# Nanobody mutations against a HicA family toxin

The target is a bacterial addiction module toxin of the HicA family: MPNIPIVRAEKLVKVLKKNGFIHFRSKGSHQIFVNKAKKITVSVPVHKGRDLGKGITLAILKDAEISLDKFLKDI

The starting nanobody, numbered sequentially along its chain: EVQLQESGGGLVQAGGSLRLSCAASGRTSGLLAMGWFRQAPGKEREFVAEILLRFGTTYYADSVKGRFTISRDNAKNTVYLQMNSLKPEDTAVYYCAAYEYLYDSYRYWGQGTQVTVSS

Predicted complex (target, then binder):
Amino acid sequence: MPNIPIVRAEKLVKVLKKNGFIHFRSKGSHQIFVNKAKKITVSVPVHKGRDLGKGITLAILKDAEISLDKFLKDI
Amino acid sequence: EVQLQESGGGLVQAGGSLRLSCAASGRTSGLLAMGWFRQAPGKEREFVAEILLRFGTTYYADSVKGRFTISRDNAKNTVYLQMNSLKPEDTAVYYCAAYEYLYDSYRYWGQGTQVTVSS
């Protein structure tokens, strides 16, 4: 299992924004972010008071094309 | 550059159903979403429904929730609007539109298809 910290959705959202993502739409607990230059769309489940699972965090980072090194630097 | 072509409009009695189609062609790889808008005579164009192309997430105007369903064909650049339980108030020209990543707006529009709902 990759050695990453457990984070809240808000922290991951801040990392997305540092990497050129902007909020586009929300539906239910999901916030949709887009990187217009790279033409990438990702969806982040946001539940106040709850950590994101490591698996979900890694999947979102992969879809966003953000390396683990970049994630660790930006948190 | 994207071209949009609507089809499926027509005349239907209240309570009836119609299915609109919109085929997108050209440089569609830059599209983020596709949607439907409508405009009745003497009124402003209003949002009806939107589908995000990556995840298939859908959004609806309150006036059509539960009656209209937007969908798309996975293999083709075609979106559909299934309109059930139609009311005379749904009478309008329906426009397909496409939202492009780089322009932050619905940049491309079809010519429109007339939907008329009689009582």

All structures and binding outcomes here are computed predictions, not laboratory measurements.

## R54E, Y59R and D104N

The binder's R54 touches target T41 and pairs with D63, its Y59 lies against target R25 and K27, and its D104 pairs with target K36. Is predicted binding better after R54E, Y59R and D104N, or not?

It is far worse, and no reliable complex is predicted. Charge may be responsible: the mutations put an acid near target D63 and a base near R25 and K27, and neutralize K36's partner. The starting design stays the best so far.

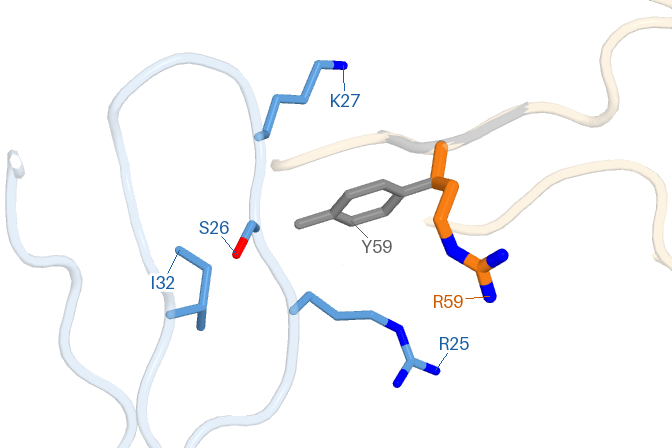
Y59R overlaid on the earlier pose, with the old side chain gray, the new one orange, and target R25, S26 and K27 blue. The close-ups each come from a single predicted structure, whose polar contacts are dashed; the text counts only contacts that most of the models share.

## L32I, E50D, F55Y and Y101H

Binder L32, in CDR1, touches target F24 and V34. In CDR2, E50 pairs with target R25 and F55 covers target T41 to S43. In CDR3, Y101 meets target V34, K36, K39 and I40 and hydrogen-bonds to T41. Does the L32I, E50D, F55Y, Y101H variant outperform the best design so far in predicted binding?

No, it underperforms badly, with no dependable placement. Even conservative mutations alter reach and shape, perhaps too much when combined.

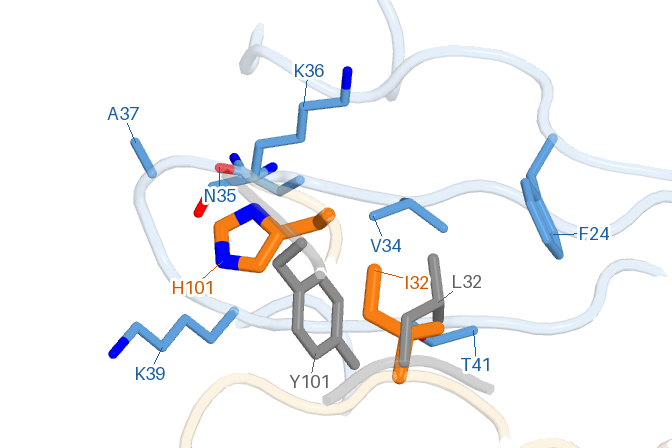
Y101H and L32I near target F24, V34, K39 and T41.

## T57V, Y59G and D104Y

Binder T57 and Y59 both touch target K27, Y59 also meets R25, and binder D104 pairs with target K36. Are T57V, Y59G and D104Y likely to strengthen binding?

No, they probably weaken it greatly, and the binder's position becomes uncertain. Losing both a ring and a salt bridge is a plausible cause.

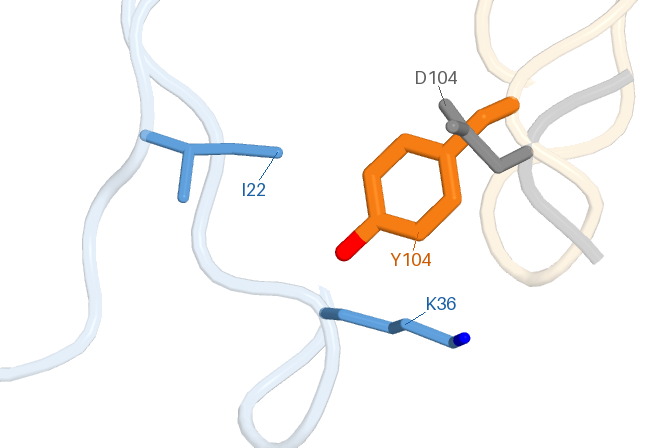
D104Y beside target I22 and K36.

## G30E, F55L and Y59Q

Binder G30 only grazes target K39, while F55 covers target T41 to S43 and Y59 lies against target R25 and K27. Where does the G30E, F55L, Y59Q variant stand in predicted binding relative to the best design so far?

It is behind. E30 forms a salt bridge with target K39, and Q59 hydrogen-bonds to the target's S26 backbone. However, L55 reaches only target I32 and T41, and binder R54 trades T41 and D63 for the K39 backbone. The new polar bonds apparently cannot make up for the lost contacts.

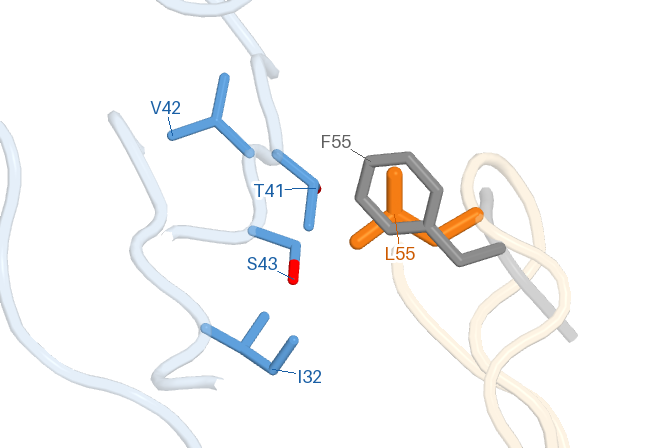
F55L among target I32, T41, V42 and S43.

## L52V, Y59D, Y101L and D104V

Binder L52 rests on target F24 and I32, Y59 on target R25 and K27, and Y101 on target V34 and K36, K39, I40 and T41. Binder D104 pairs with K36. Is binding expected to be better after L52V, Y59D, Y101L and D104V?

No, it is much worse, with no credible complex. Shortening L52 while removing rings and D104's charge probably strips away too much.

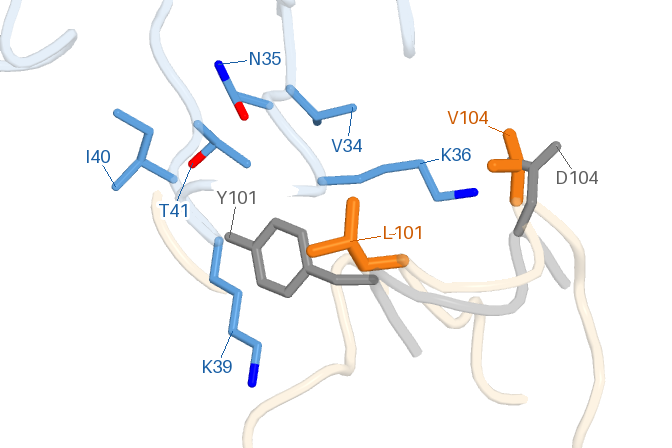
Y101L and D104V near target V34, K36, K39 and T41.

## R54K, Y99F and L102E

Binder R54 contacts target T41 and D63, Y99 sits against target F24, and L102 brushes target K36, A37 and K39. Is the R54K, Y99F, L102E variant predicted to outperform the best design so far?

Yes, it outperforms it, and all three mutations are carried forward. K54 keeps target T41 but loses the D63 salt bridge, F99 still meets target F24, and E102 just grazes target K39. These contacts do not explain the gain, though they suggest that the D63 pairing is dispensable.

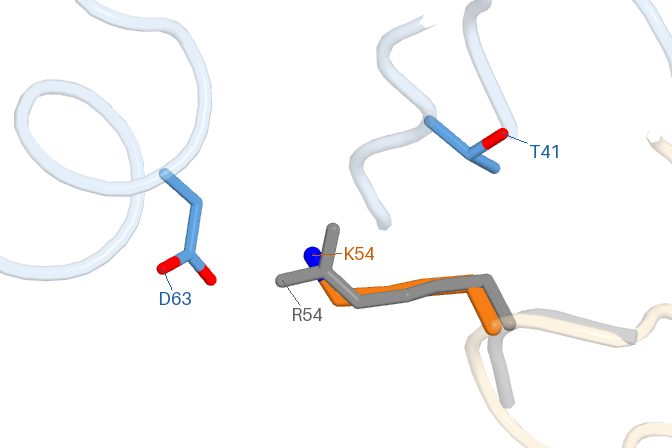
R54K beside target T41 and D63.

## K54R, T57I, F99Y and E102G

Binder K54 touches target T41, T57 touches target K27, F99 meets target F24, and E102 skims target K39. Are K54R, T57I, F99Y and E102G likely to strengthen binding?

No, they probably weaken it. R54 regains target D63, I57 adds target I32, Y99 keeps target F24, and binder Y103 gains a backbone hydrogen bond to target K36. The added contacts leave the decline unexplained, although glycine at 102 might loosen CDR3.

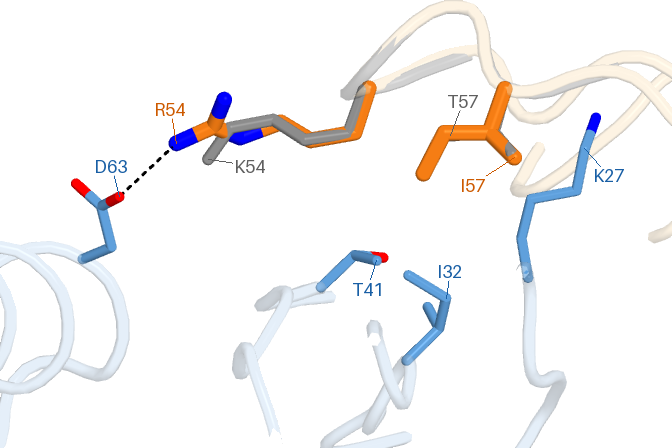
K54R and T57I with target K27, I32, T41 and D63.

## L32A, K54R and E100D

Binder L32 now contacts target F24, V34 and T41, K54 touches target T41, and E100 has no consistent partner. Where does the L32A, K54R, E100D variant stand in modelled binding against the best design so far?

It is far behind, with no trustworthy pose. R54 was tolerated in the starting design, so a likelier suspect is the gap that alanine would leave over target F24 and V34.

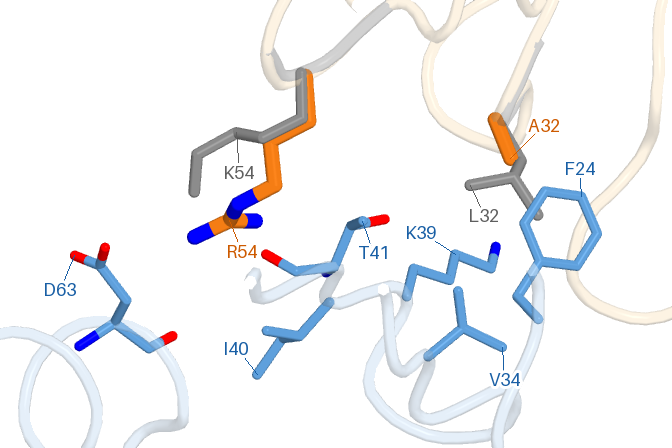
L32A and K54R overlaid on the earlier pose, near target F24, V34, T41 and D63.

## L32Q, F55P and D104A

Binder L32 lies against target F24, V34 and T41, F55 covers target T41 to S43, and D104 pairs with target K36. Is predicted binding better after L32Q, F55P and D104A, or not?

It is far worse, and the binder finds no convincing position. Each mutation could hurt: glutamine is polar for a greasy patch, proline constrains CDR2, and alanine cannot form a salt bridge.

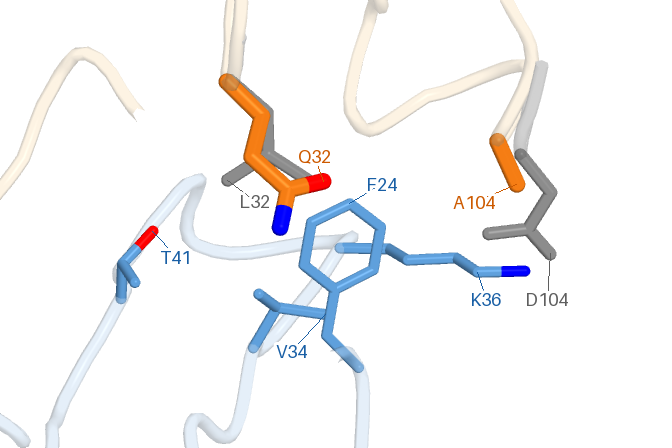
L32Q and D104A overlaid on the earlier pose, with target F24, V34, K36 and T41.

## L32I, F55M, Y59H and F99Y

Binder L32 and F99 share target F24, with L32 also reaching V34 and T41. Binder F55 covers target T41 to S43, and Y59 meets target R25 and K27. Does the L32I, F55M, Y59H, F99Y variant outperform the best design so far in predicted binding?

No, it underperforms by a wide margin. M55 and Y99 keep their partners, but I32 holds only target F24. H59 swaps target K27 for a hydrogen bond to the S26 backbone, and binder K54 loses target T41. Isoleucine's branching may fit this patch less well than leucine's.

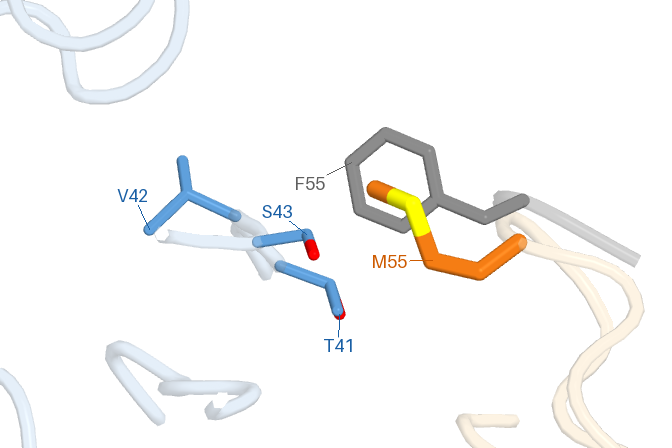
F55M against target T41, V42 and S43.

## L32Y, F55W and Y101W

Binder L32, F55 and Y101 all contact target T41. L32 also meets target F24 and V34, F55 meets V42 and S43, and Y101 meets V34, K39 and I40. Are L32Y, F55W and Y101W likely to strengthen binding?

No, they probably weaken it sharply, and no reliable complex emerges. Enlarging these neighbors together may overcrowd their shared surface.

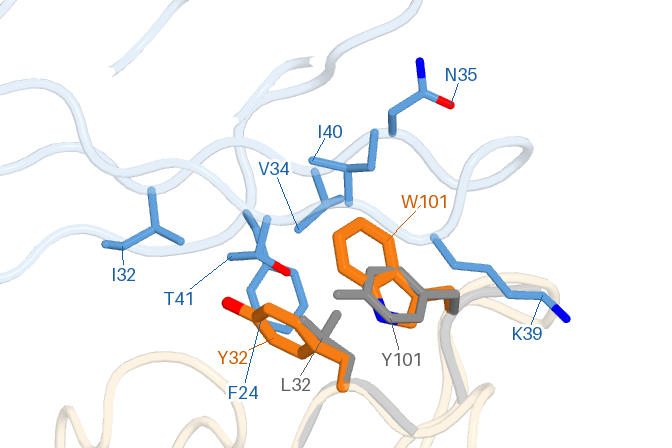
Y101W and L32Y overlaid on the earlier pose, near target F24, V34, I40 and T41.

## T58D, F99W, E102L and R107Y

The backbone of binder T58 hydrogen-bonds to target K27. Binder F99 meets target F24, E102 skims target K39, and R107 has no regular partner. Where does the T58D, F99W, E102L, R107Y variant stand in predicted binding relative to the best design so far?

It is ahead, and becomes the new best design so far. D58 keeps the backbone bond and adds a salt bridge to target K27, W99 stays on target F24, and binder K54 gains a hydrogen bond to the target's T41 backbone. L102 only brushes target K36, and Y107 makes no lasting contact. The charge pair and larger ring may both help, but neither is tested alone.

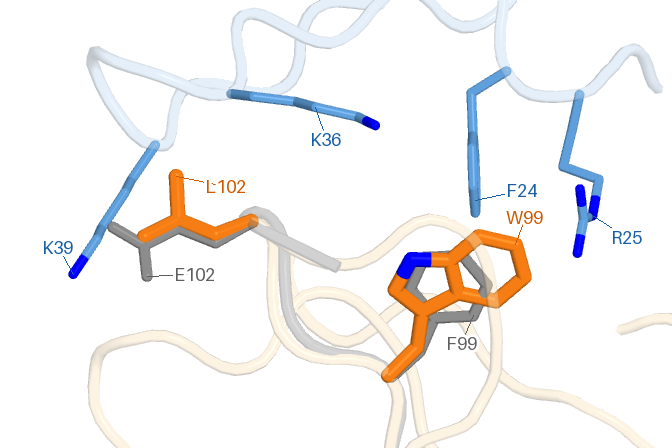
F99W and E102L near target F24, R25, K36 and K39.

## E100A, Y101V, L102I and Y103F

Binder Y101 lies against target V34, K39 and I40 and hydrogen-bonds to T41. Its neighbors E100, L102 and Y103 only graze target K39 or K36. Is binding expected to be better after E100A, Y101V, L102I and Y103F?

No, it is much worse. V101 reaches only target K36 and K39, while binder L52 and K54 lose their close fit to target I32 and T41, respectively. Losing Y101's ring and hydroxyl is the likeliest cause, since its neighbors touched so little.

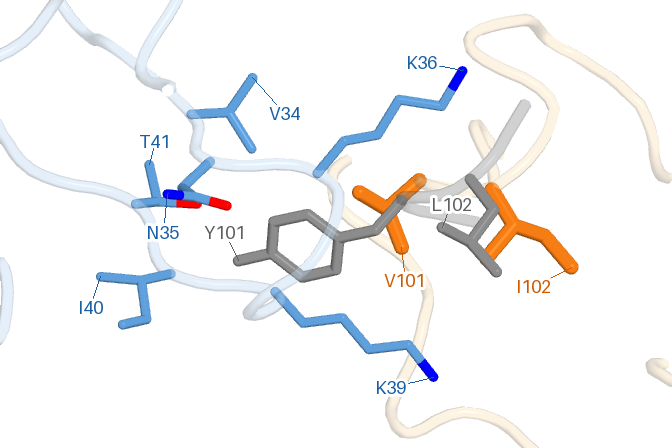
Y101V and L102I near target V34, K36, K39 and T41.

## L32G, F55M, Y101H and Y103K

Binder L32 covers target F24 and V34, F55 covers target T41 to S43, Y101 spans target V34 and K39 to T41, and Y103 brushes target K36. Is the L32G, F55M, Y101H, Y103K variant predicted to outperform the best design so far?

No, it underperforms severely, with no dependable placement. Glycine and histidine would shrink the hydrophobic contact, and K103 may repel target K36.

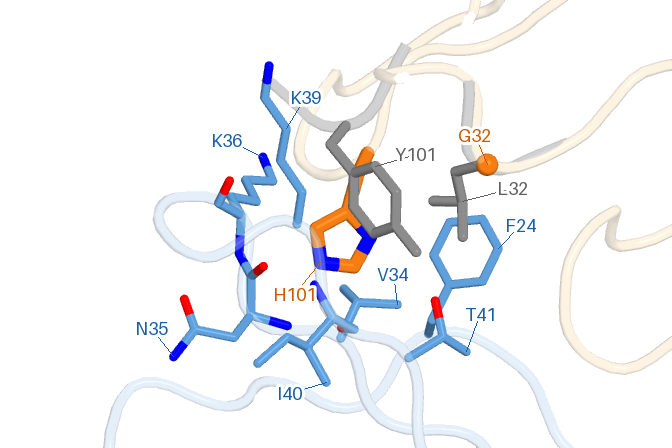
Y101H and L32G overlaid on the earlier pose, with target F24, V34, K39 and T41.

## Y101Q, L102P, Y103R and D104G

Binder Y101 contacts target V34 and K39 to T41. Binder L102 and Y103 skim target K36, with which D104 pairs. Are Y101Q, L102P, Y103R and D104G likely to strengthen binding?

No, they probably weaken it greatly, leaving the pose uncertain. Proline and glycine may reshape CDR3, which also loses rings and becomes more positive beside the target's lysines.

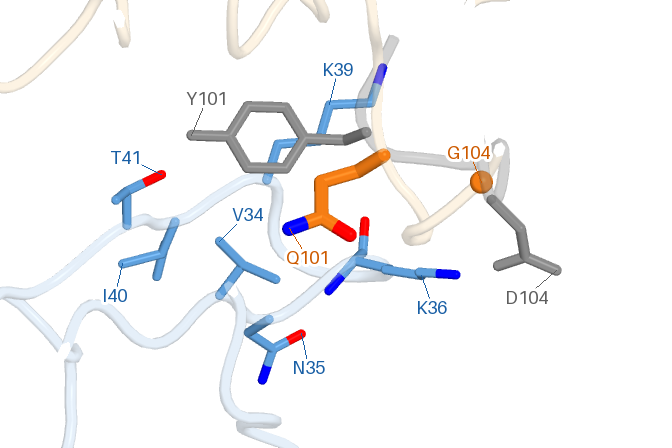
Y101Q and D104G overlaid on the earlier pose, near target V34, K36, K39 and T41.

## T57V, Y59W and Y101R

Binder T57 and Y59 touch target K27, Y59 also meets R25, and Y101 spans target V34 and K39 to T41. Where does the T57V, Y59W, Y101R variant stand in modelled binding against the best design so far?

It is far behind, with no credible complex. R101 would bring positive charge near target K36 and K39, and W59 may be too bulky.

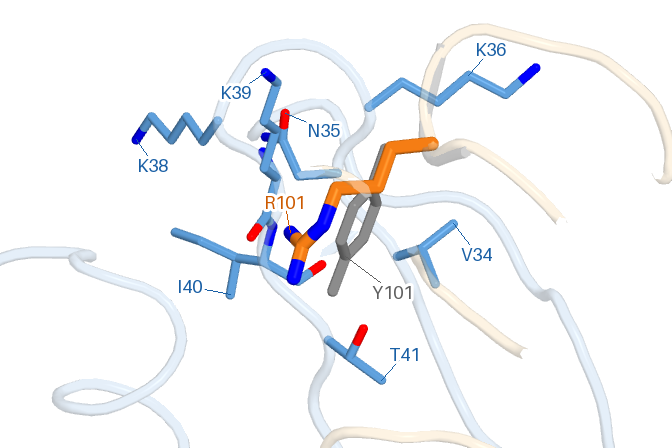
Y101R overlaid on the earlier pose, near target V34, K36, K38 and K39.

## K54S, Y101Q and D104Y

Binder K54 and Y101 both hydrogen-bond to target T41, Y101 also covers V34, K39 and I40, and binder D104 pairs with target K36. Is predicted binding better after K54S, Y101Q and D104Y, or not?

It is far worse, and no convincing pose appears. The mutations plausibly loosen the hold on target T41 and K36 at once.

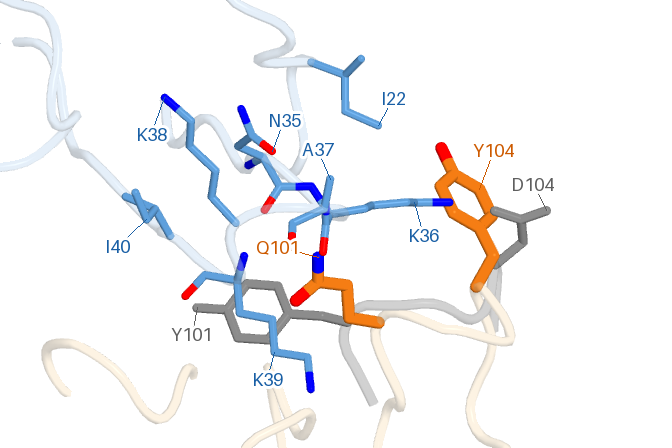
Y101Q and D104Y overlaid on the earlier pose, near target I22, K36, K39 and I40.

## T57S, D58T, W99F and L102G

Binder T57 and D58 engage target K27, W99 sits against target F24, and L102 brushes target K36. Does the T57S, D58T, W99F, L102G variant outperform the best design so far in predicted binding?

No, it underperforms badly. S57 and G102 make no lasting contact, T58 keeps the backbone bond but loses the salt bridge, and F99 still meets target F24. A weaker hold on target K27 and a more flexible CDR3 may both contribute.

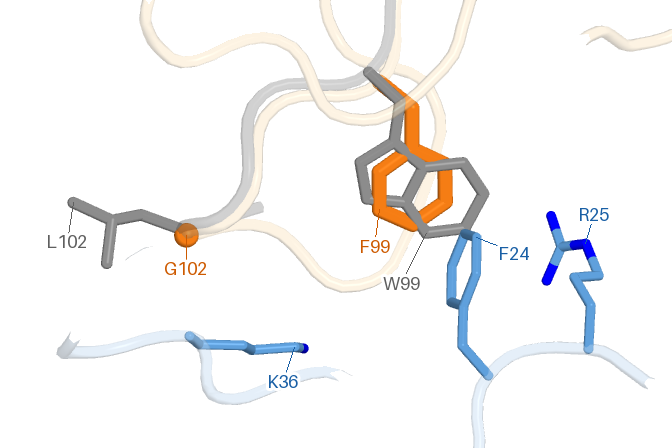
W99F and L102G near target F24, R25 and K36.

## What this target wants from a binder

The best design overall carries R54K, T58D, Y99W and R107Y, with leucine restored at 102. It has a confidently modelled interface and is predicted to bind better than the starting nanobody.

Its sequence: EVQLQESGGGLVQAGGSLRLSCAASGRTSGLLAMGWFRQAPGKEREFVAEILLKFGTDYYADSVKGRFTISRDNAKNTVYLQMNSLKPEDTAVYYCAAWEYLYDSYYYWGQGTQVTVSS

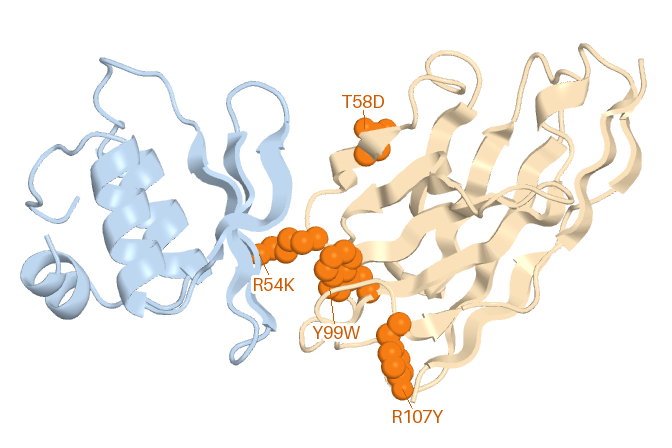
The final complex, with the target pale blue, the binder pale orange, and side chains that differ from the start as orange spheres.

The predictions favor hydrophobic and aromatic side chains over the target's strands. Binder L32 and L52 and a ring at 99, tryptophan in the best design, gather around target F24. Binder F55 covers target T41 to S43, and Y101 spans target V34 and K39 to T41. Binder K54 adds a hydrogen bond to the T41 backbone.

They also favor acids facing the target's basic residues: binder E50 for R25, D58 for K27 and D104 for K36. Binder T57 and Y59 support the contact with target K27.

The predictions argue against replacing binder L32, F55, Y59, Y101 or D104, putting glycine at 102, or adding positive charge near the target's lysines. Every variant that did so lost ground, although mutations always came in groups, so individual blame is an inference. An extra salt bridge, to target K39 or D63, did not guarantee better predicted binding.